Student: The target is Nucleotidyltransferase-like protein, with this sequence: MEKLCFPPLFTPGFHDVLDYDLKVLCVDRFPSSTRRGMLYCNYVQLTSQIRSINSQFKCFLELWVDGSFTTEKPEPDDIDLLLVADYHALNTVPPMFQSQLELLVDRDYIKQNYSIDLLLLYKNNPSSNYENDRMYWRGCFGYDRNEHPKGLARVTL

The starting binder is: SEPLNKKEKRLLRLLMVQFVQALLAENQAKIEDPGARVTYKDIAETFDKFVVAVREDWKKKASKKQLKALEKVLKRLKLEVEALADRMLAYLN

Tutor: Every structure and binding outcome here is predicted from models of the binder with its target, and none is measured.

Student: V17, in the binder's first helix, rests against the target's S99 and Q100. Is V17A likely to reinforce the interaction?

Tutor: Yes, the predicted gain is large, making this the best design so far. Alanine keeps only the Q100 contact, while the binder's L24 and Y91 gain contacts with the target's F97 and F57, respectively. In this sequence, a smaller side chain may let neighbouring positions settle closer.

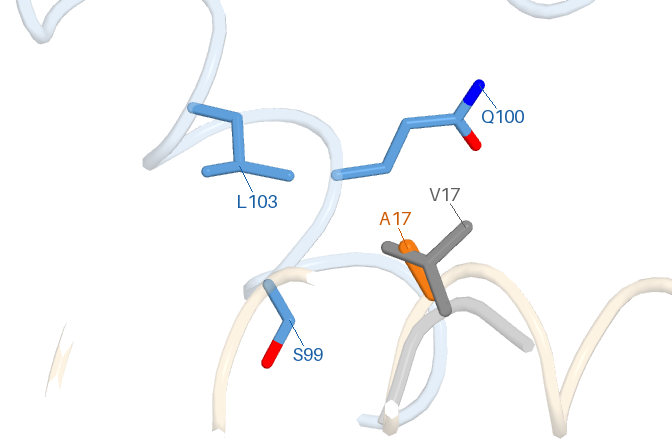
V17A is shown with the old side chain in gray, the new one in orange, and target residues S99, Q100 and L103 in blue. In every panel, a dashed line is a polar contact in that particular model; the text counts only contacts that most of the models share.

Student: The binder's L14 touches the target's L103, and its R87, in the third helix, grazes the target's P95. Does binding go down after L14E/R87D?

Tutor: No, it is predicted to go up, and both mutations carry forward. E14 still touches L103, and also meets the target's Y109 and hydrogen-bonds to it. D87 sits against P95 and hydrogen-bonds to the backbone of the target's M96. The binder's R10 gains a hydrogen bond to target Q112, while its R13 loses packing against target E102 and a salt bridge to target D106. Carboxylates are good hydrogen-bond acceptors, which may explain the gain, but neither mutation can be credited alone.

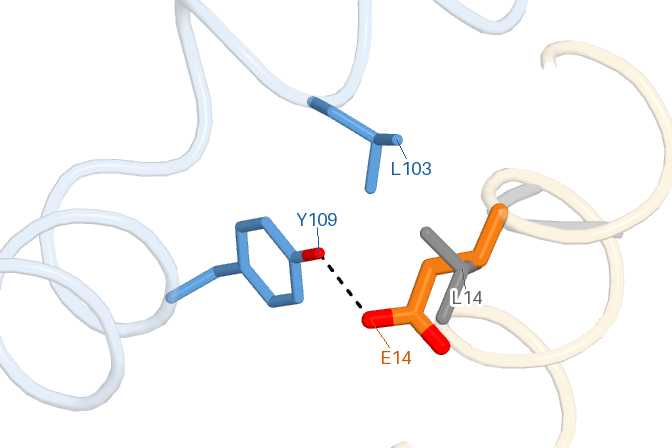
L14E is shown with target residues L103 and Y109.

Student: The binder's M16 lies against the target's S99. Would leaving out M16Y mean missing a better binder?

Tutor: No, predicted binding declines sharply, so methionine stays. Tyrosine keeps S99 and also reaches the target's M96, so the contacts alone don't explain the loss. Perhaps a rigid ring fits here less comfortably than a flexible chain.

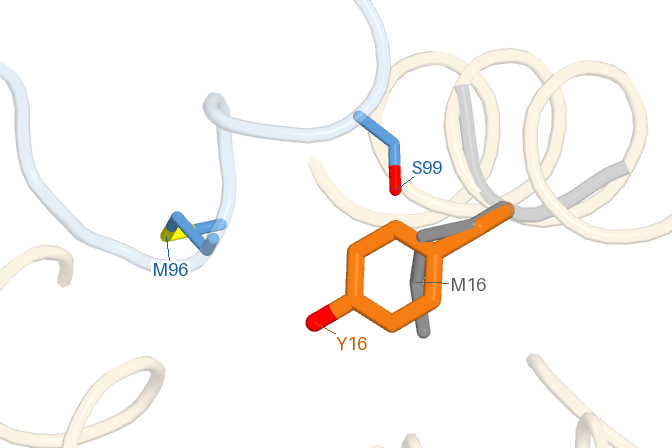
M16Y is shown with target residues M96 and S99.

Student: The binder's R13 touches the target's S99 and L103 and forms a salt bridge with its E102. How would you describe the impact of R13K?

Tutor: Negligible, most likely, and the best design so far is unchanged. Lysine keeps those interactions and adds packing against E102. Both side chains are long and positively charged, so they probably do the same job.

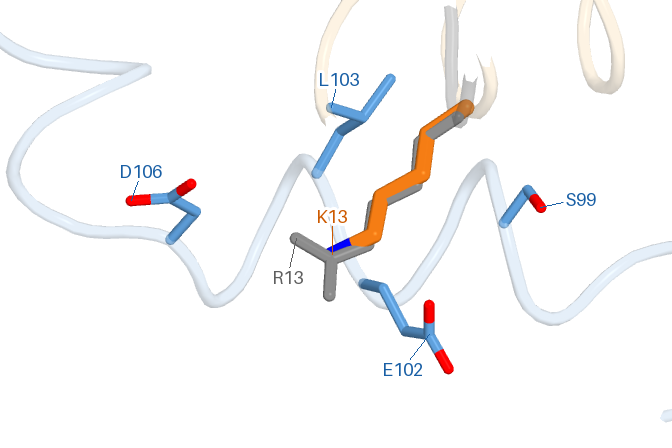
R13K is shown with target residues S99, E102, L103 and D106.

Student: The binder's V20 nestles against the target's M96 and F97, and its L84 against the target's P95. Is V20T/L84F an upgrade or a downgrade?

Tutor: A large predicted downgrade, so neither mutation is kept. T20 touches F97 and hydrogen-bonds to the M96 backbone, and F84 stays on P95. The binder's R13 trades packing on target S99 for E102, and its Y91 loses a hydrogen bond to target Q56. A hydroxyl in a greasy patch may be costly, or the larger ring may shift the fit; this variant can't separate them.

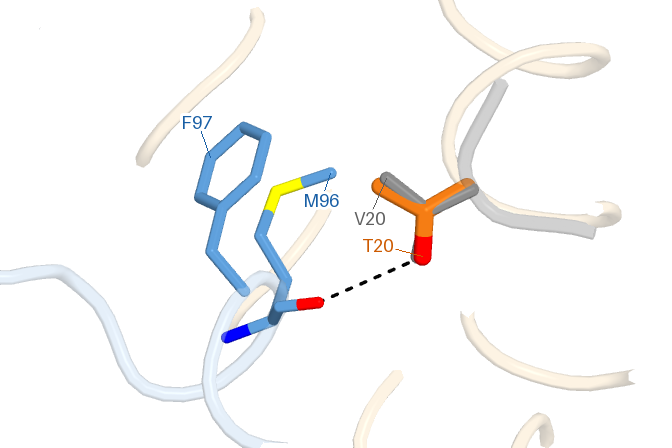
V20T is shown with target residues M96 and F97.

Student: The binder's A17 touches target Q100, its L23 skims target M96, and its D87 holds target P95 and the M96 backbone. Is A17I/L23P/D87L likely to reinforce the interaction?

Tutor: No, it is predicted to undermine it badly, and the variant is set aside. No reliable bound arrangement emerges, so there are no new contacts to read. Proline may disrupt the first helix, leucine cannot make aspartate's side-chain hydrogen bond, and isoleucine adds bulk. Any of these could contribute.

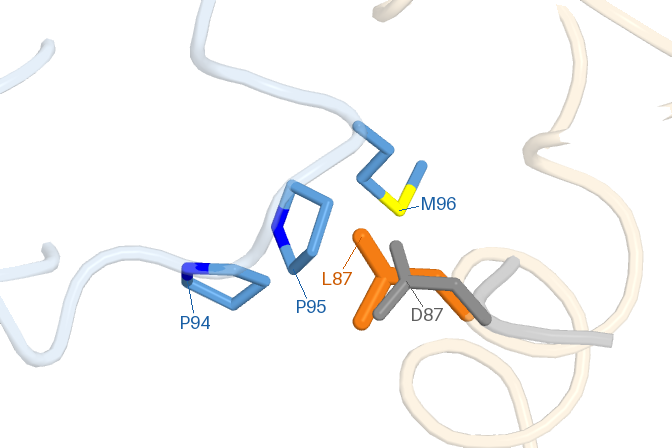
D87L is shown with target residues P94, P95 and M96, with the variant laid onto the earlier design's pose.

Student: The binder's E14 touches target L103 and Y109, hydrogen-bonding to the latter. Its M16 touches target S99, and its A44, in the second helix, has no lasting target contact. Does binding go down after E14M/M16A/A44K?

Tutor: Yes, it goes down in the prediction, so these aren't kept. M14 preserves the packing without the hydrogen bond, A16 hardly reaches S99, and K44 finds no stable partner. The binder's R13 gains packing on target E102, while its R10 loses the hydrogen bond to target Q112. The missing hydrogen bonds and thinner S99 contact are plausible causes.

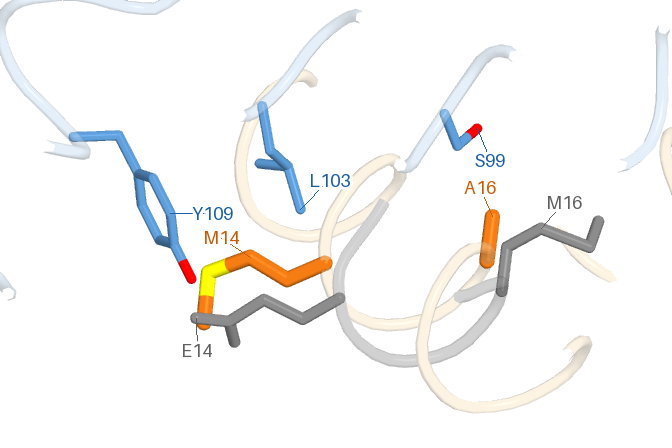
E14M and M16A are shown with target residues S99, L103 and Y109.

Student: The binder's R10 forms a salt bridge with target D106, touches target Y109 and hydrogen-bonds to target Q112. Its R13 engages target S99, E102 and L103, and its A17 meets target Q100. Would skipping R10T/R13K/A17V mean missing a better binder?

Tutor: Yes, it is predicted to bind better and becomes the best design so far. T10 keeps only the Y109 contact. K13 retains arginine's interactions and adds packing on E102, V17 reaches S99 as well as Q100, and the binder's E14 loses touch with L103.

The contacts don't readily explain the gain. R13K alone changes little, and valine reverses a mutation that helps in the starting sequence. That might point to R10T, but no variant isolates it, and the preferred size at position 17 may depend on its neighbours.

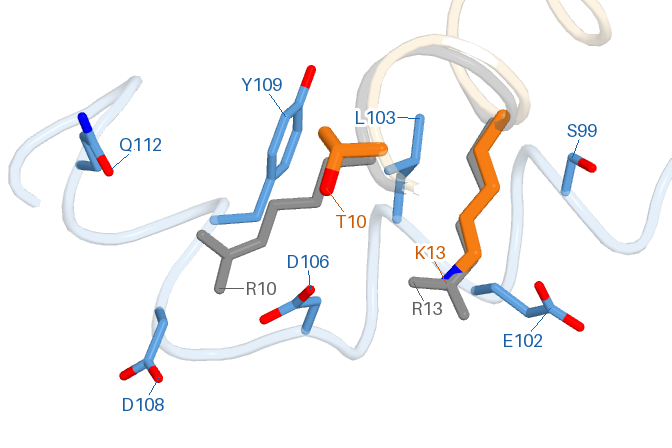
R13K and R10T are shown with target residues S99, E102, L103, D106, D108, Y109 and Q112.

Student: The binder's L24 now only brushes the target's F97. How would you describe the impact of L24M?

Tutor: Most likely negligible, so leucine stays. Methionine makes fuller contact with F97, but exchanging similar hydrophobic side chains at the edge of the interface seems to add little.

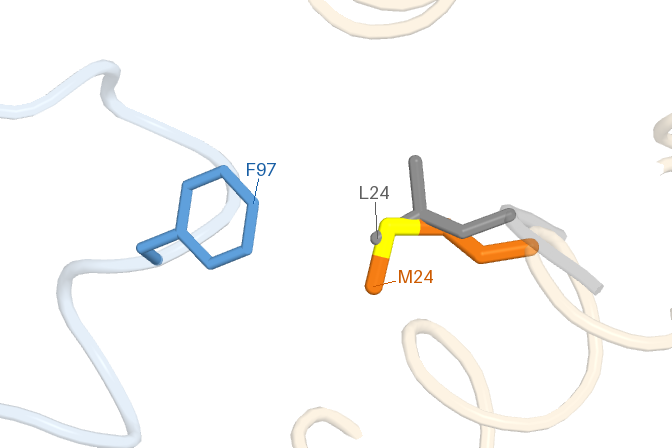
L24M is shown with target residue F97.

Student: The binder's Q28, further along the first helix, has no persistent contact with the target. Is Q28K an upgrade or a downgrade?

Tutor: Neither; the prediction is a sideways move, and glutamine stays. Lysine doesn't engage the target either, so the added charge is probably too distant to matter.

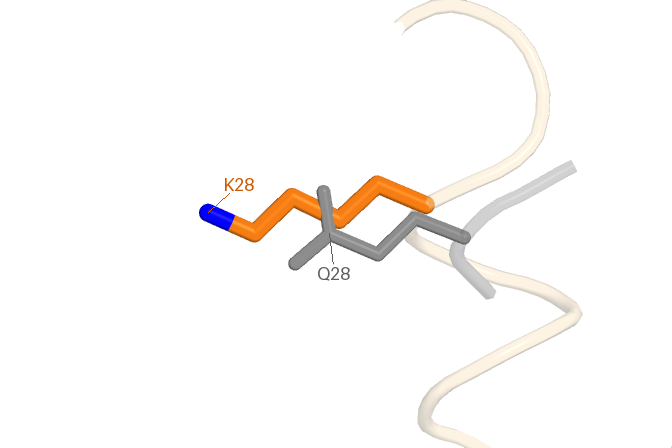
Q28K is shown with no target residue close enough to draw.

Student: The binder's L23 makes glancing contact with the target's M96. Is L23D likely to reinforce the interaction?

Tutor: No, predicted binding stays about level, and the mutation isn't carried forward. Aspartate makes no lasting target contact, which suggests that leucine's light touch contributes little.

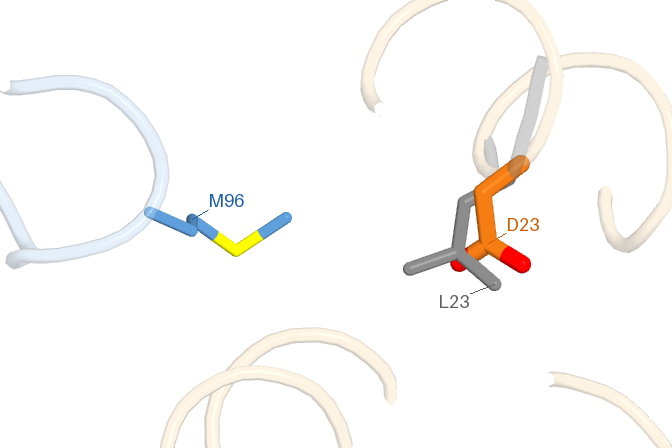
L23D is shown with target residue M96.

Student: The binder's V20 sits on target M96 and F97, while its D87 touches target P95 and hydrogen-bonds to the M96 backbone. Does binding go down after V20R/D87E?

Tutor: Yes, predicted binding falls steeply, with no dependable model of the complex, so neither is kept. Arginine would bring a large charged group into a hydrophobic patch, and the longer glutamate might misplace the hydrogen bond. Either or both could be responsible.

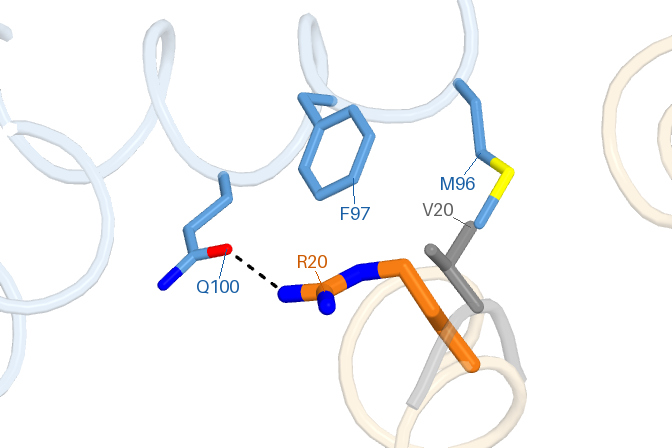
V20R is shown with target residues M96, F97 and Q100.

Student: The binder's K13 lies across the target's S99, E102 and L103, forming a salt bridge with E102. Would passing over K13G mean missing a better binder?

Tutor: No, binding is expected to decline greatly, so lysine stays. The variant cannot be placed on the target with confidence. Glycine removes the side chain that supplies both packing and charge, and it tends to destabilize helices. That may be why lysine and arginine both serve here while glycine does not.

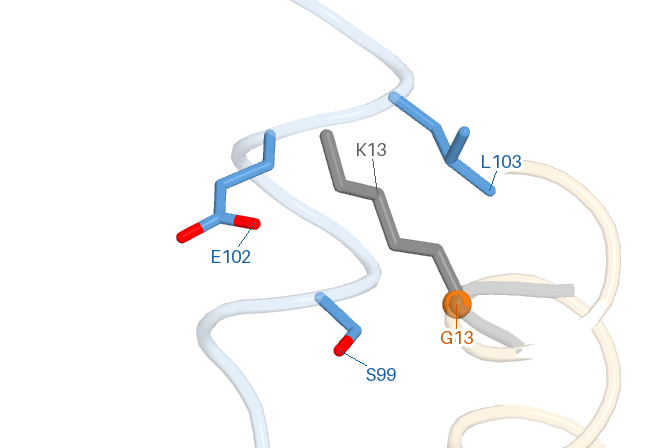
K13G is shown with target residues S99, E102 and L103, with the variant laid onto the earlier design's pose.

Student: The binder's E14 touches and hydrogen-bonds to target Y109. Its L23 grazes target M96, and its M88, in the third helix, rests on that same residue. What is the impact of E14P/L23I/M88G?

Tutor: Strongly negative, most likely, and none is kept. The bound arrangement is too uncertain to give contacts. Proline and glycine could each weaken a helix while removing an interface side chain. L23I seems a less likely cause, since that position tolerates aspartate, though it isn't tested alone.

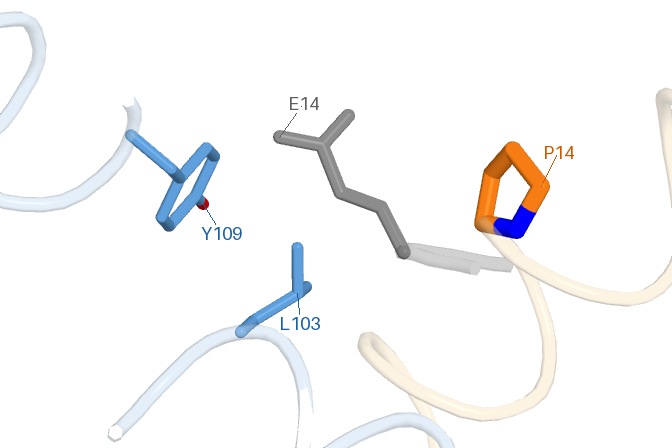
E14P is shown with target residues L103 and Y109.

Student: The binder's K13 engages target S99, E102 and L103, its V20 meets target M96 and F97, and its L84 touches target P95. Is K13R/V20M/L84R an upgrade or a downgrade?

Tutor: A large predicted downgrade, with no trustworthy placement on the target, so the best design so far stands. Arginine at position 13 is tolerated in earlier variants. Suspicion therefore falls on methionine crowding position 20, or on the new charge beside P95.

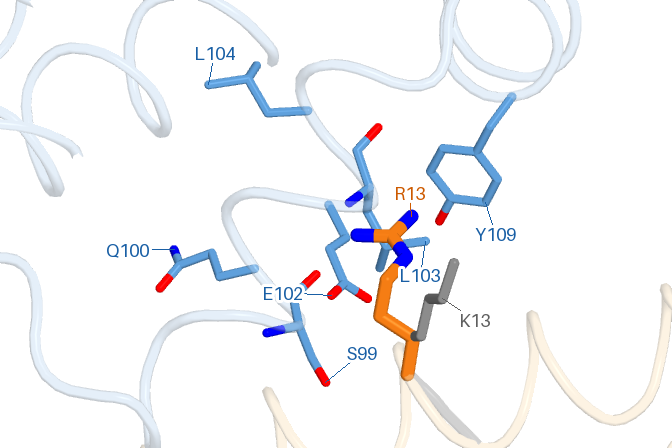
K13R is shown with target residues S99, Q100, E102, L103, L104 and Y109, with the variant laid onto the earlier design's pose.

Student: Which design is best overall?

Tutor: The one carrying R10T/R13K/L14E/R87D, with position 17 back at its original valine. It is predicted to bind far better than the start, and its interface is modelled with confidence. Its sequence is: SEPLNKKEKTLLKELMVQFVQALLAENQAKIEDPGARVTYKDIAETFDKFVVAVREDWKKKASKKQLKALEKVLKRLKLEVEALADDMLAYLN

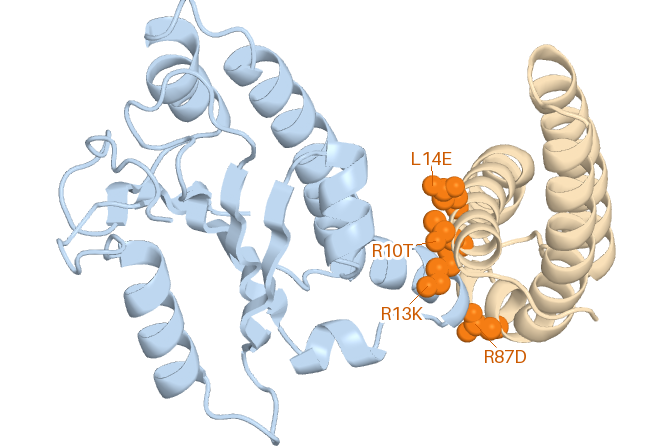
The final complex is shown with the target in pale blue, the binder in pale orange, and side chains that differ from the start as orange spheres.

Student: What does this target want from a binder?

Tutor: The predictions favor hydrophobic cover for the target's P94 to F97 stretch. The binder supplies it with V20 against M96 and F97, L84 against P95, M88 against M96, and Y91 against P94, M96, F97 and the target's nearby F57. Compact, nonpolar valine looks safest at position 20: every variant replacing it fares far worse, although each also carries other mutations.

Around that patch, they favor a long positive side chain at binder position 13 for target E102, glutamate at 14 to hydrogen-bond with target Y109, and aspartate at 87 for the target's M96 backbone, with the two acids gaining as a pair. Flexible methionine suits binder position 16, alanine or valine suits 17 depending on context, and threonine at 10 is enough to touch target Y109.

The single mutations at binder positions 23, 24 and 28 offer little. The predictions argue against tyrosine at 16, polar or larger side chains at 20, and proline or glycine within the contacting helices, and they suggest caution with bulk or charge at 84.